# Mutational analysis of an antibody Fv designed against a Nonomuraea ATPase-domain protein

The target is a histidine kinase/HSP90-like ATPase domain-containing protein from Nonomuraea.

Target sequence: MSDQVLVELTFPGVAAWVPLARRWVADALVAAGHRDMDGARLVTSELVGNAVLHTASGRPGGLVMVRVSQVAEAVARIEVIDQGAKTSPHPRRSDDDECGGRGLWAVQQSSISWGTRNAPLRWNLVWAEVSTLELLSAGASP

Starting Fv, with heavy (HC) and light (LC) chains each numbered sequentially: VH: QVQLQESGPGLVKPSQTLSLTCSFSGFFSIGGGLSGGWIRQPSGKGLEWLAHIYFDDEKYYNPSLKSRLTISKDTSKNQVSLKITSVTAADTAVYFCARLRVESGAFVSWGQGTLVTVSS VL: DIQMTQSTSSLSASVGDRVTITCRASQSIGDYLNWYQQKPGKAVKLLIYWASTLHSGVPSRFSGSGSGTDYTLTISSLQQEDFATYFCQQSYSSSSTFGQGTKLEIK

A model of the two together, with the target as the first chain:
């Protein structure tokens, strides 16, 4: 019933690591008995991708940390910690249409809940909780 | 379940260097993501933060002890270590290691502590 | 350094009591205030982080509140296992500090 951290992953903030992070998150959840990792994979890709594109984690020498927790039998939490912005906050342009908008709309559609918090010394947290419950077929012929 | 185990000398002579190692076990940490710290407690006294290290290797030290402290980590062994130079009787304490959660700065898991006595 | 003051070093209380422990910072710490429980011979346990967020596995009778410089830990109905020493810690600055502790004793 208490949350259990399954793995913490730390890696360079470059796009080439997003597929590897996705694989490691899924593997940790499979090893812990979770059945459907599609939500976890999507959330990991979006949150890590946004850390790489929009924070100091994507600069040379930048790092991203991903923490995977089991919060219930069929619920996982994916936490992404990044190194924050190097500059003062500014209003974003309203037309973020690529991976530039953090992808949080996709995270919201694929998660039970999500949130953000700034940590001390320029750490940012973005997290999402996702169902890992295996869905049965909808009853119609597939 | 995350477990931490301190390893230290038990007894150290004055003016020597105290070396402590904390081993983390109970889940995989991939890619050198260790963040941890050291806290001590002299007998009958409160907790004194000594140092901590983040996963990106940034290190912070108690200012009153900074010239004597060195924190380091070995990610391949899942270890965080502390050295304290030029020890005196005032360094006699129970030494705890703890896992640091960087987003809160909280010490979320603690070892059981190891007693270090500084005596001739 | 940010100084953390727990003005009460010792408290006496009975099982079932509501207990409040206070902690004051020498400057505003932006809710980066954590609470710990220590029993003799046992590992220290995190109770509360971010001033009011209950750590996983901690009983719901524990709660934290406060902001700025003034923070409180509340135990809503004291249990036998809650007799311990309680420490606050600020994690706002790069130089972390603990309060001196408040020992909760059985009356």
């Amino acid at each position: 019933m208490s949350d259990q951290v399954l793995v913490e992953l730390t890696f360079p903030g470059v796009a080439a690591w997003v597929p590897l992070a996705r694989r490691w998150v899924a593997d940790a959840l499979v090893a812990a008995g979770h059945r459907d990792m599609d939500g976890a994979r999507l959330v990991t890709s979006e949150l890590v991708g946004n850390a790489v594109l929009h924070t100091a984690s994507g600069r040379p020498g930048g790092l991203v940390m991903v923490r995977v927790s089991q919060v219930a039998e069929a619920v996982a939490r994916i936490e992404v910690i990044d190194q924050g912005a190097k500059t003062s906050p500014h209003p974003r342009r309203s037309d973020d249409d690529e991976c530039g908008g953090r992808g949080l709309w996709a995270v919201q559609q694929s998660s039970i809940s999500w949130g953000t918090r700034n940590a001390p010394l320029r750490w940012n947290l973005v997290w999402a909780e996702v169902s890992t419950l295996e869905l049965l077929s909808a009853g119609a012929s597939p | 379940q995350v477990q931490l185990q301190e390893s230290g000398p038990g007894l150290v002579k004055p003016s020597q260097t105290l070396s402590l190692t904390c081993s983390f076990s109970g889940f995989f940490s991939i890619g050198g993501g260790l963040s941890g710290g050291w806290i001590r407690q002299p007998s009958g006294k409160g907790l004194e933060w000594l140092a901590h290290i983040y996963f990106d290797d940034e290190k912070y030290y108690n200012p009153s002890l900074k010239s004597r402290l060195t924190i380091s980590k070995d990610t391949s062994k899942n270890q965080v270590s502390l050295k304290i130079t030029s020890v005196t009787a005032a360094d006699t304490a129970v030494y705890f290691c703890a896992r640091l959660r960087v987003e809160s700065g909280a010490f979320v898991s603690w070892g059981q502590g190891t007693l270090v006595t500084v005596s001739s | 350094d940010i100084q953390m003051t727990q003005s009460t070093s010792s408290l006496s209380a009975s099982v079932g009591d509501r207990v409040t422990i206070t902690c004051r910072a020498s400057q505003s710490i932006g809710d980066y205030l954590n609470w710990y429980q220590q029993k003799p011979g046992k590992a220290v346990k995190l109770l509360i982080y971010w001033a009011s967020t209950l750590h996983s596995g901690v009983p719901s009778r524990f709660s934290g509140s406060g902001s700025g410089t003034d923070y409180t830990l509340t135990i809503s109905s004291l249990q036998q296992e809650d007799f311990a020493t309680y420490f606050c810690q600020q994690s706002y600055s790069s130089s972390s500090t603990f309060g001196q502790g408040t020992k909760l004793e059985i009356k």

All structures and binding outcomes described here are computed, and none comes from a measurement.

## Trial 1. HC Phe28→His

HC Phe28→His makes no appreciable difference to predicted complex formation. Histidine keeps the main-chain hydrogen bond to target Glu8 and adds contact with target Val7. A bond between backbones needs no particular side chain, which may explain the tolerance. The starting design remains the baseline.

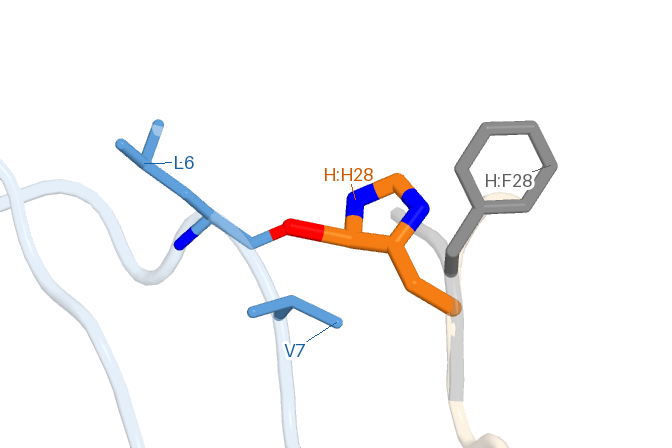
HC Phe28→His near target Leu6 and Val7, with the old side chain in gray, the new one in orange and target residues in blue. Dashes in these pictures mark polar contacts in a single prediction; the text counts only contacts that most of the models share.

## Trial 2. HC Val102→Phe

With HC Val102→Phe, recognition of the target is expected to continue essentially unaltered. Valine rests against target Trp123, and the larger ring also reaches Ile81 and Pro120. Losses elsewhere may offset this gain: HC Tyr54 leaves target Trp123, HC Phe55 leaves Leu63, and HC Asp56 loses its hydrogen bond to Gln83. Valine is retained.

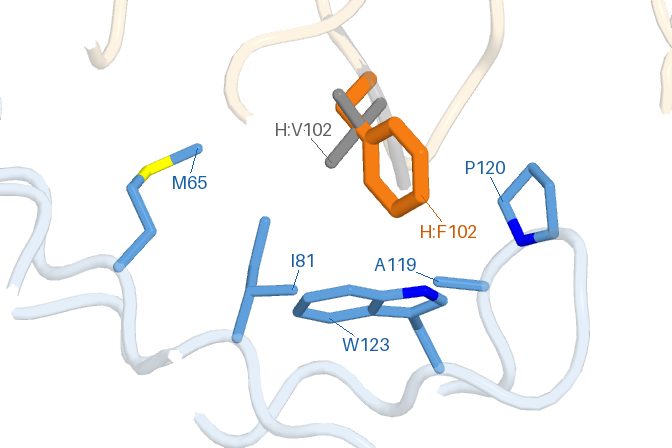
HC Val102→Phe with target Ile81, Pro120 and Trp123.

## Trial 3. HC Gly31→Phe

The HC Gly31→Phe variant shows about the same predicted binding. Glycine only grazes target Thr10, whereas phenylalanine lies against Thr10, Phe11, Trp17 and Trp24. Meanwhile, HC Glu103 loses contact with target Leu125. Covering this largely aromatic patch brings no net benefit, and the baseline stands.

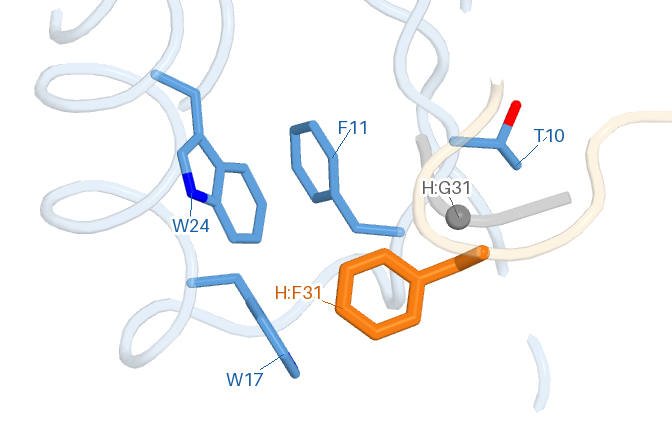
HC Gly31→Phe with target Thr10, Phe11, Trp17 and Trp24.

## Trial 4. HC Ser104→Val

HC Ser104→Val yields a binder predicted to grip the target about as firmly as the baseline does. Neither side chain makes a lasting target contact from this CDR-H3 position. A salt bridge appears between HC Glu58 and target Arg122 without changing the outcome, and serine stays.

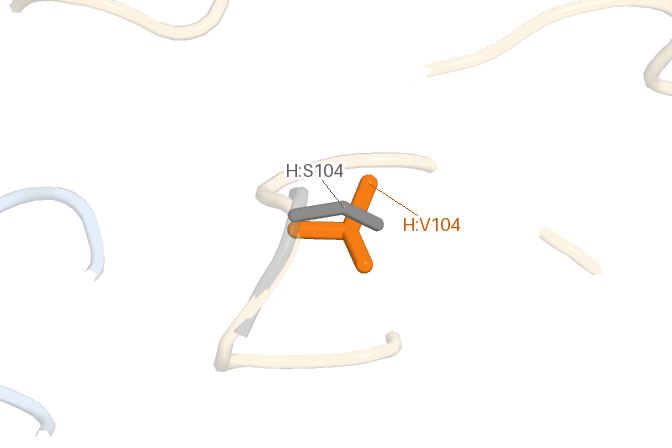
HC Ser104→Val, with no target residue near enough to be shown.

## Trial 5. HC Tyr54→Glu

For HC Tyr54→Glu, the computed consequence is a gain in complex formation. This CDR-H2 tyrosine lies against target Leu121 and Trp123. Glutamate gives up Leu121 but still touches Trp123, now hydrogen-bonds to it, and forms a salt bridge with target Arg122, which HC Glu58 also contacts. A carboxylate plausibly suits a loop offering both a positive charge and hydrogen-bond donors. The variant becomes the baseline.

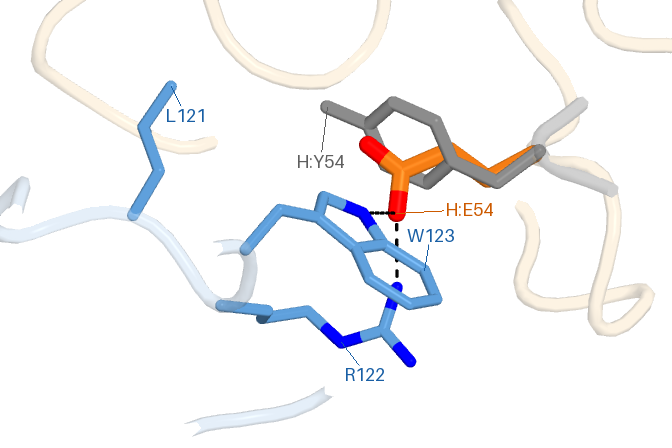
HC Tyr54→Glu with target Leu121, Arg122 and Trp123.

## Trial 6. HC Asp56→Asn

Should HC Asp56→Asn be made, predicted recognition stays much the same. In the baseline, aspartate pairs with target Arg122 and leans on Trp123. The similarly sized, neutral amide keeps only the Trp123 contact, while HC Phe28 gains a backbone hydrogen bond to target Leu6. The salt bridge therefore appears dispensable, but the mutation is not adopted.

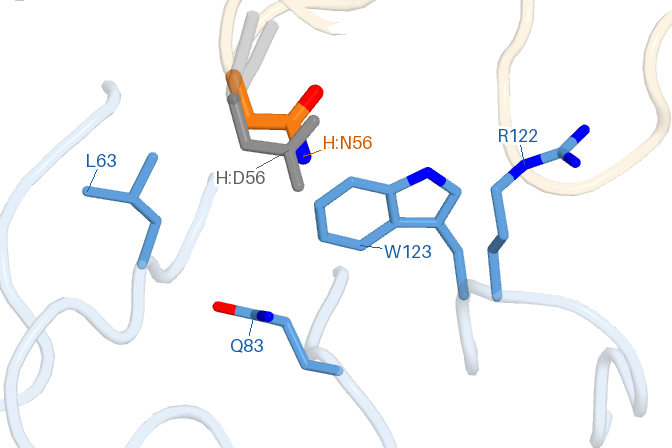
HC Asp56→Asn with target Arg122 and Trp123.

## Trial 7. HC Asp56→His

The HC Asp56→His variant shows far poorer predicted binding. Histidine loses the contacts with target Arg122 and Trp123 and merely brushes Leu63 and Gln83. The hydrogen bond from HC Glu54 to target Trp123 also disappears, as do the contacts of HC Glu58 with Arg122 and LC Tyr32 with Pro120. Since asparagine removes the charge without penalty, a poor fit of the bulkier ring is the likelier cause. The baseline is kept.

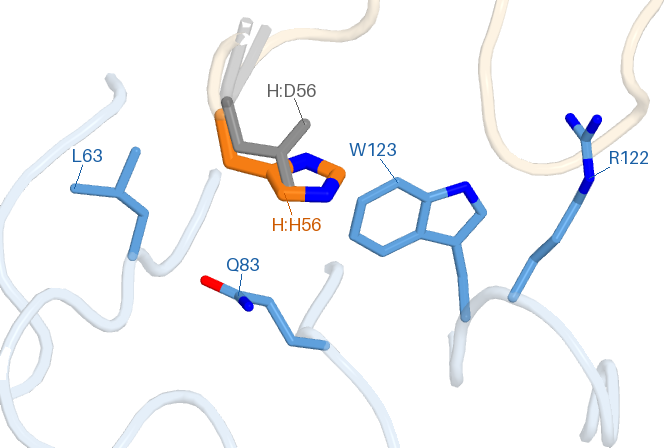
HC Asp56→His with target Leu63, Gln83, Arg122 and Trp123.

## Trial 8. HC Phe28→Tyr

HC Phe28→Tyr gives a modelled grip about as firm as the baseline's. Tyrosine preserves the contact with target Val7 and the backbone bond to Glu8, and adds a backbone bond to Leu6. Packing is lost between HC Glu54 and target Trp123, and between LC Tyr92 and target Pro120. As with histidine, ring identity seems to matter little here, and phenylalanine stays.

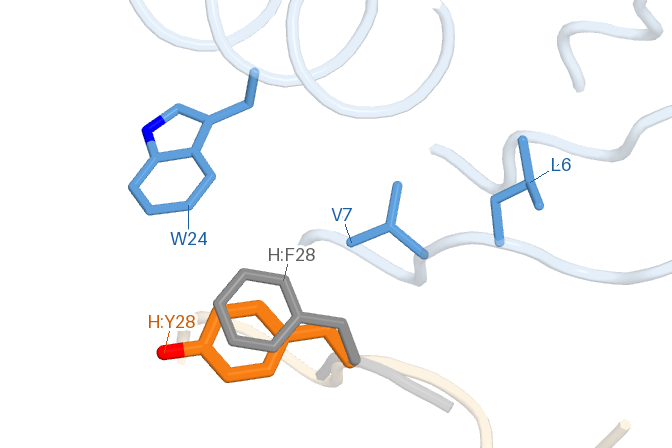
HC Phe28→Tyr with target Leu6, Val7 and Trp24.

## Trial 9. HC Asp56→Ser

HC Asp56→Ser brings a predicted gain in complex formation. Serine forfeits the salt bridge to target Arg122 but stays against Trp123, and HC Phe28 gains the backbone bond to target Leu6. Packing by HC Glu54, Phe55 and Glu58 against target Trp123, Leu63 and Arg122, respectively, is lost.

Asparagine makes similar contacts without benefit, so the contacts alone do not explain the gain. The series suggests a preference for small size, with serine ahead of aspartate and asparagine, and histidine far behind. Serine joins HC Glu54 in the baseline.

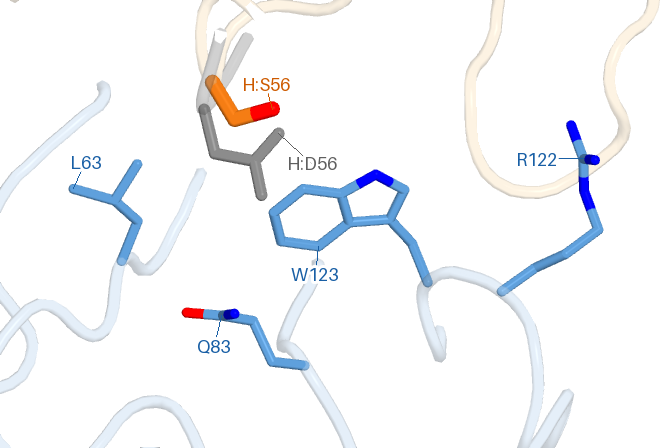
HC Asp56→Ser with target Leu63, Gln83, Arg122 and Trp123.

## Trial 10. LC Ser91→Tyr

After LC Ser91→Tyr, recognition is predicted to remain about the same. The CDR-L3 serine hydrogen-bonds through its backbone to target Arg122, whereas tyrosine makes only glancing contact with that residue. It is unclear why losing the bond costs so little. The mutation is not carried forward.

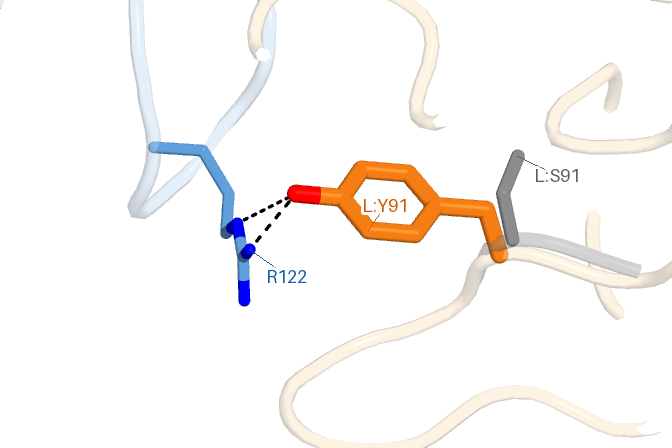
LC Ser91→Tyr with target Arg122.

## Trial 11. HC Ala106→Ser

The HC Ala106→Ser variant shows essentially unchanged computed binding. Neither residue engages the target consistently, so the added hydroxyl has no evident partner there. HC Phe55 regains contact with target Leu63, to no clear advantage, and the baseline keeps alanine.

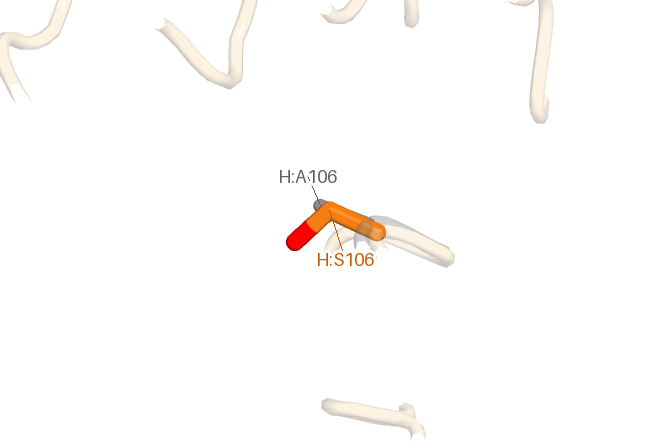
HC Ala106→Ser, with no target residue within drawing distance.

## Trial 12. HC Ile30→Asn

HC Ile30→Asn yields a binder expected to hold the target about as firmly as the baseline does. The CDR-H1 isoleucine touches target Val7, Leu9 and Trp24 and pairs its backbone with those of Glu8 and Thr10. Asparagine retains Leu9, Trp24 and a hydrogen bond to the Thr10 backbone.

Elsewhere, HC Gly32 gains a backbone bond to target Thr10, HC Phe28 reaches Leu9, and HC Val2 meets Asp3 as LC Ser56 releases it. These exchanges may roughly cancel. Isoleucine is retained.

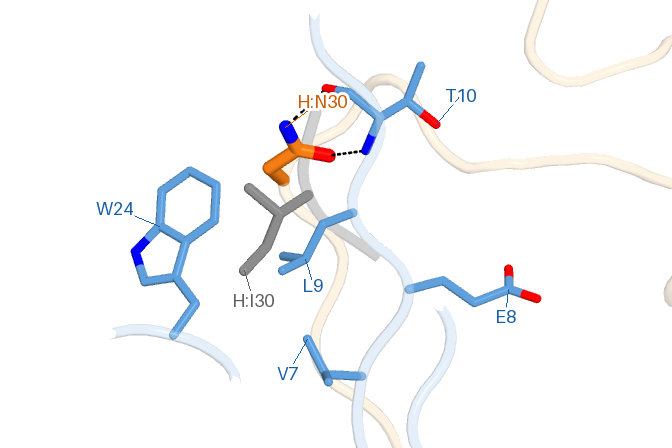
HC Ile30→Asn with target Val7, Glu8, Leu9, Thr10 and Trp24.

## Trial 13. LC Ser56→Tyr

For LC Ser56→Tyr, the predicted consequence is a large loss in complex formation. The CDR-L2 serine hydrogen-bonds to the backbone and side chain of target Asp3. Tyrosine spreads over target Ser2, Asp3 and Gln4 without those bonds, and the Fv shifts. HC Glu103 gains contact with target Trp123, but HC Glu54 loses its hydrogen bond there, HC Phe55 parts from the same residue, and HC Ile30 leaves target Val7.

Trial 12 loses the Asp3 bonds without penalty, so displacement by the large ring probably matters more than those bonds alone. Serine stays.

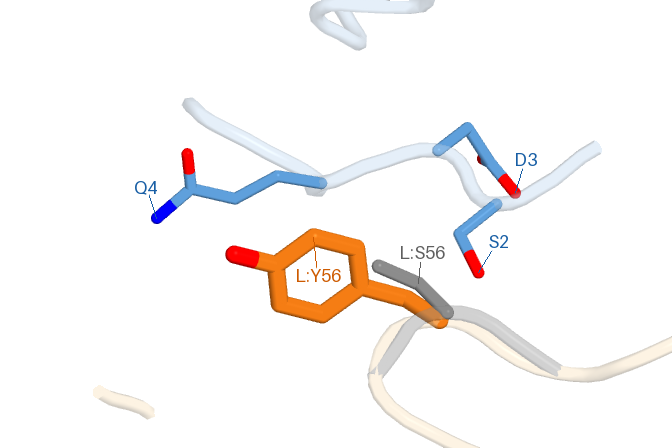
LC Ser56→Tyr with target Ser2, Asp3 and Gln4, the previous binder superimposed on the new pose.

## Trial 14. HC Phe55→Trp

Should HC Phe55→Trp be made, recognition is expected to deteriorate. Phenylalanine sits among target Thr10, Met65, Ile81 and Trp123. Tryptophan trades Trp123 for Leu63, Val64, Asp82 and Gln83, and the binder moves. New packing appears, including LC Trp50 against target Leu125, but the backbone bonds from HC Phe28 to target Leu6 and from HC Ile30 to target Glu8 break. The larger indole seems to fit only at the expense of CDR-H1 pairing. The baseline is unchanged.

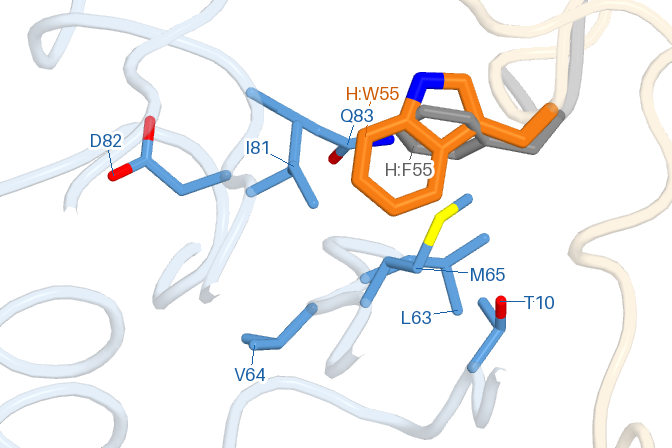
HC Phe55→Trp with target Thr10, Leu63, Met65, Ile81 and Gln83, the previous binder superimposed on the new pose.

## Trial 15. LC Tyr32→Trp

The LC Tyr32→Trp variant shows better predicted binding. In the baseline, this CDR-L1 tyrosine scarcely reaches target Ala119. Tryptophan settles against Ala119 and Arg122, and the LC Tyr92 backbone gains a hydrogen bond to that arginine. The broader ring plausibly fills a gap beside the target loop and offers an aromatic surface suited to arginine. The mutation is adopted.

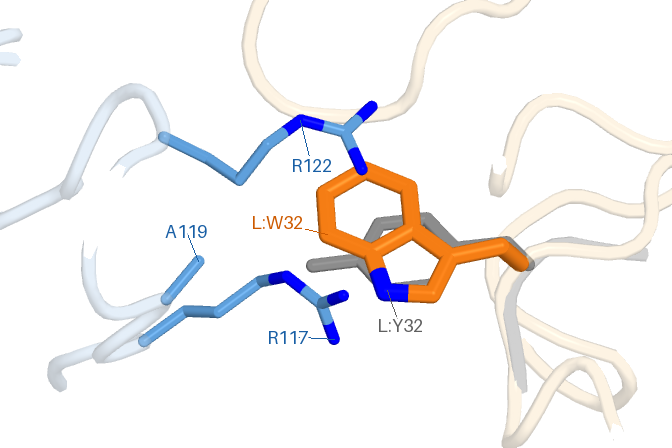
LC Tyr32→Trp with target Arg117, Ala119 and Arg122.

## Final design and target preferences

The best design carries HC Tyr54→Glu + HC Asp56→Ser + LC Tyr32→Trp. It is predicted to bind far better than the starting Fv, and its interface is modelled with confidence.

Final sequence: VH: QVQLQESGPGLVKPSQTLSLTCSFSGFFSIGGGLSGGWIRQPSGKGLEWLAHIEFSDEKYYNPSLKSRLTISKDTSKNQVSLKITSVTAADTAVYFCARLRVESGAFVSWGQGTLVTVSS VL: DIQMTQSTSSLSASVGDRVTITCRASQSIGDWLNWYQQKPGKAVKLLIYWASTLHSGVPSRFSGSGSGTDYTLTISSLQQEDFATYFCQQSYSSSSTFGQGTKLEIK

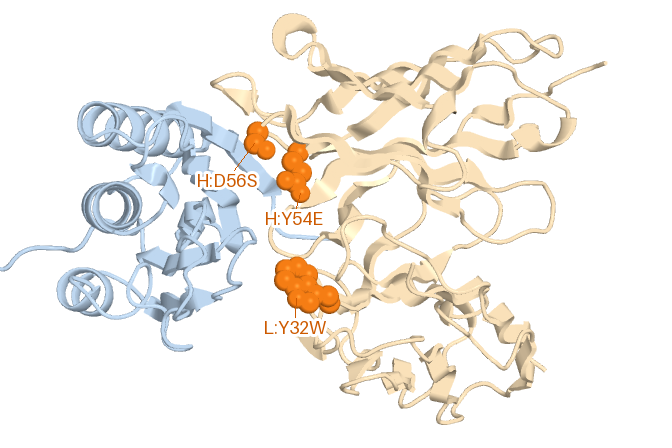
The whole final complex, with the target in pale blue, the binder in pale orange and the mutated side chains as orange spheres.

The predictions favor a binder that pairs the backbones of HC Phe28 and Ile30 with the target strand from Leu6 to Thr10, with some freedom in those side chains. Complementary charges accompany this pairing: HC Arg99, Arg101 and Glu103 meet target Glu8, Glu79 and Arg67, respectively, and LC Asp31 meets target Arg117, although no trial tests these pairs.

The predicted gains cluster at the target loop from Ala119 to Trp123. It favors tryptophan at LC 32, a small serine at HC 56 and glutamate at HC 54, which in the final model keeps its hydrogen bond to Trp123 but not the salt bridge to Arg122. Phenylalanine at HC 55 suits the adjacent hydrophobic surface, and serine at LC 56 suits target Asp3.

Added aromatic contact at HC 31 or HC 102 brings no predicted benefit, nor do the mutations at HC 104 and HC 106, which lack stable target contacts. The predictions argue against bulk that disturbs neighbouring contacts or moves the Fv, as seen with histidine at HC 56, tryptophan at HC 55 and tyrosine at LC 56.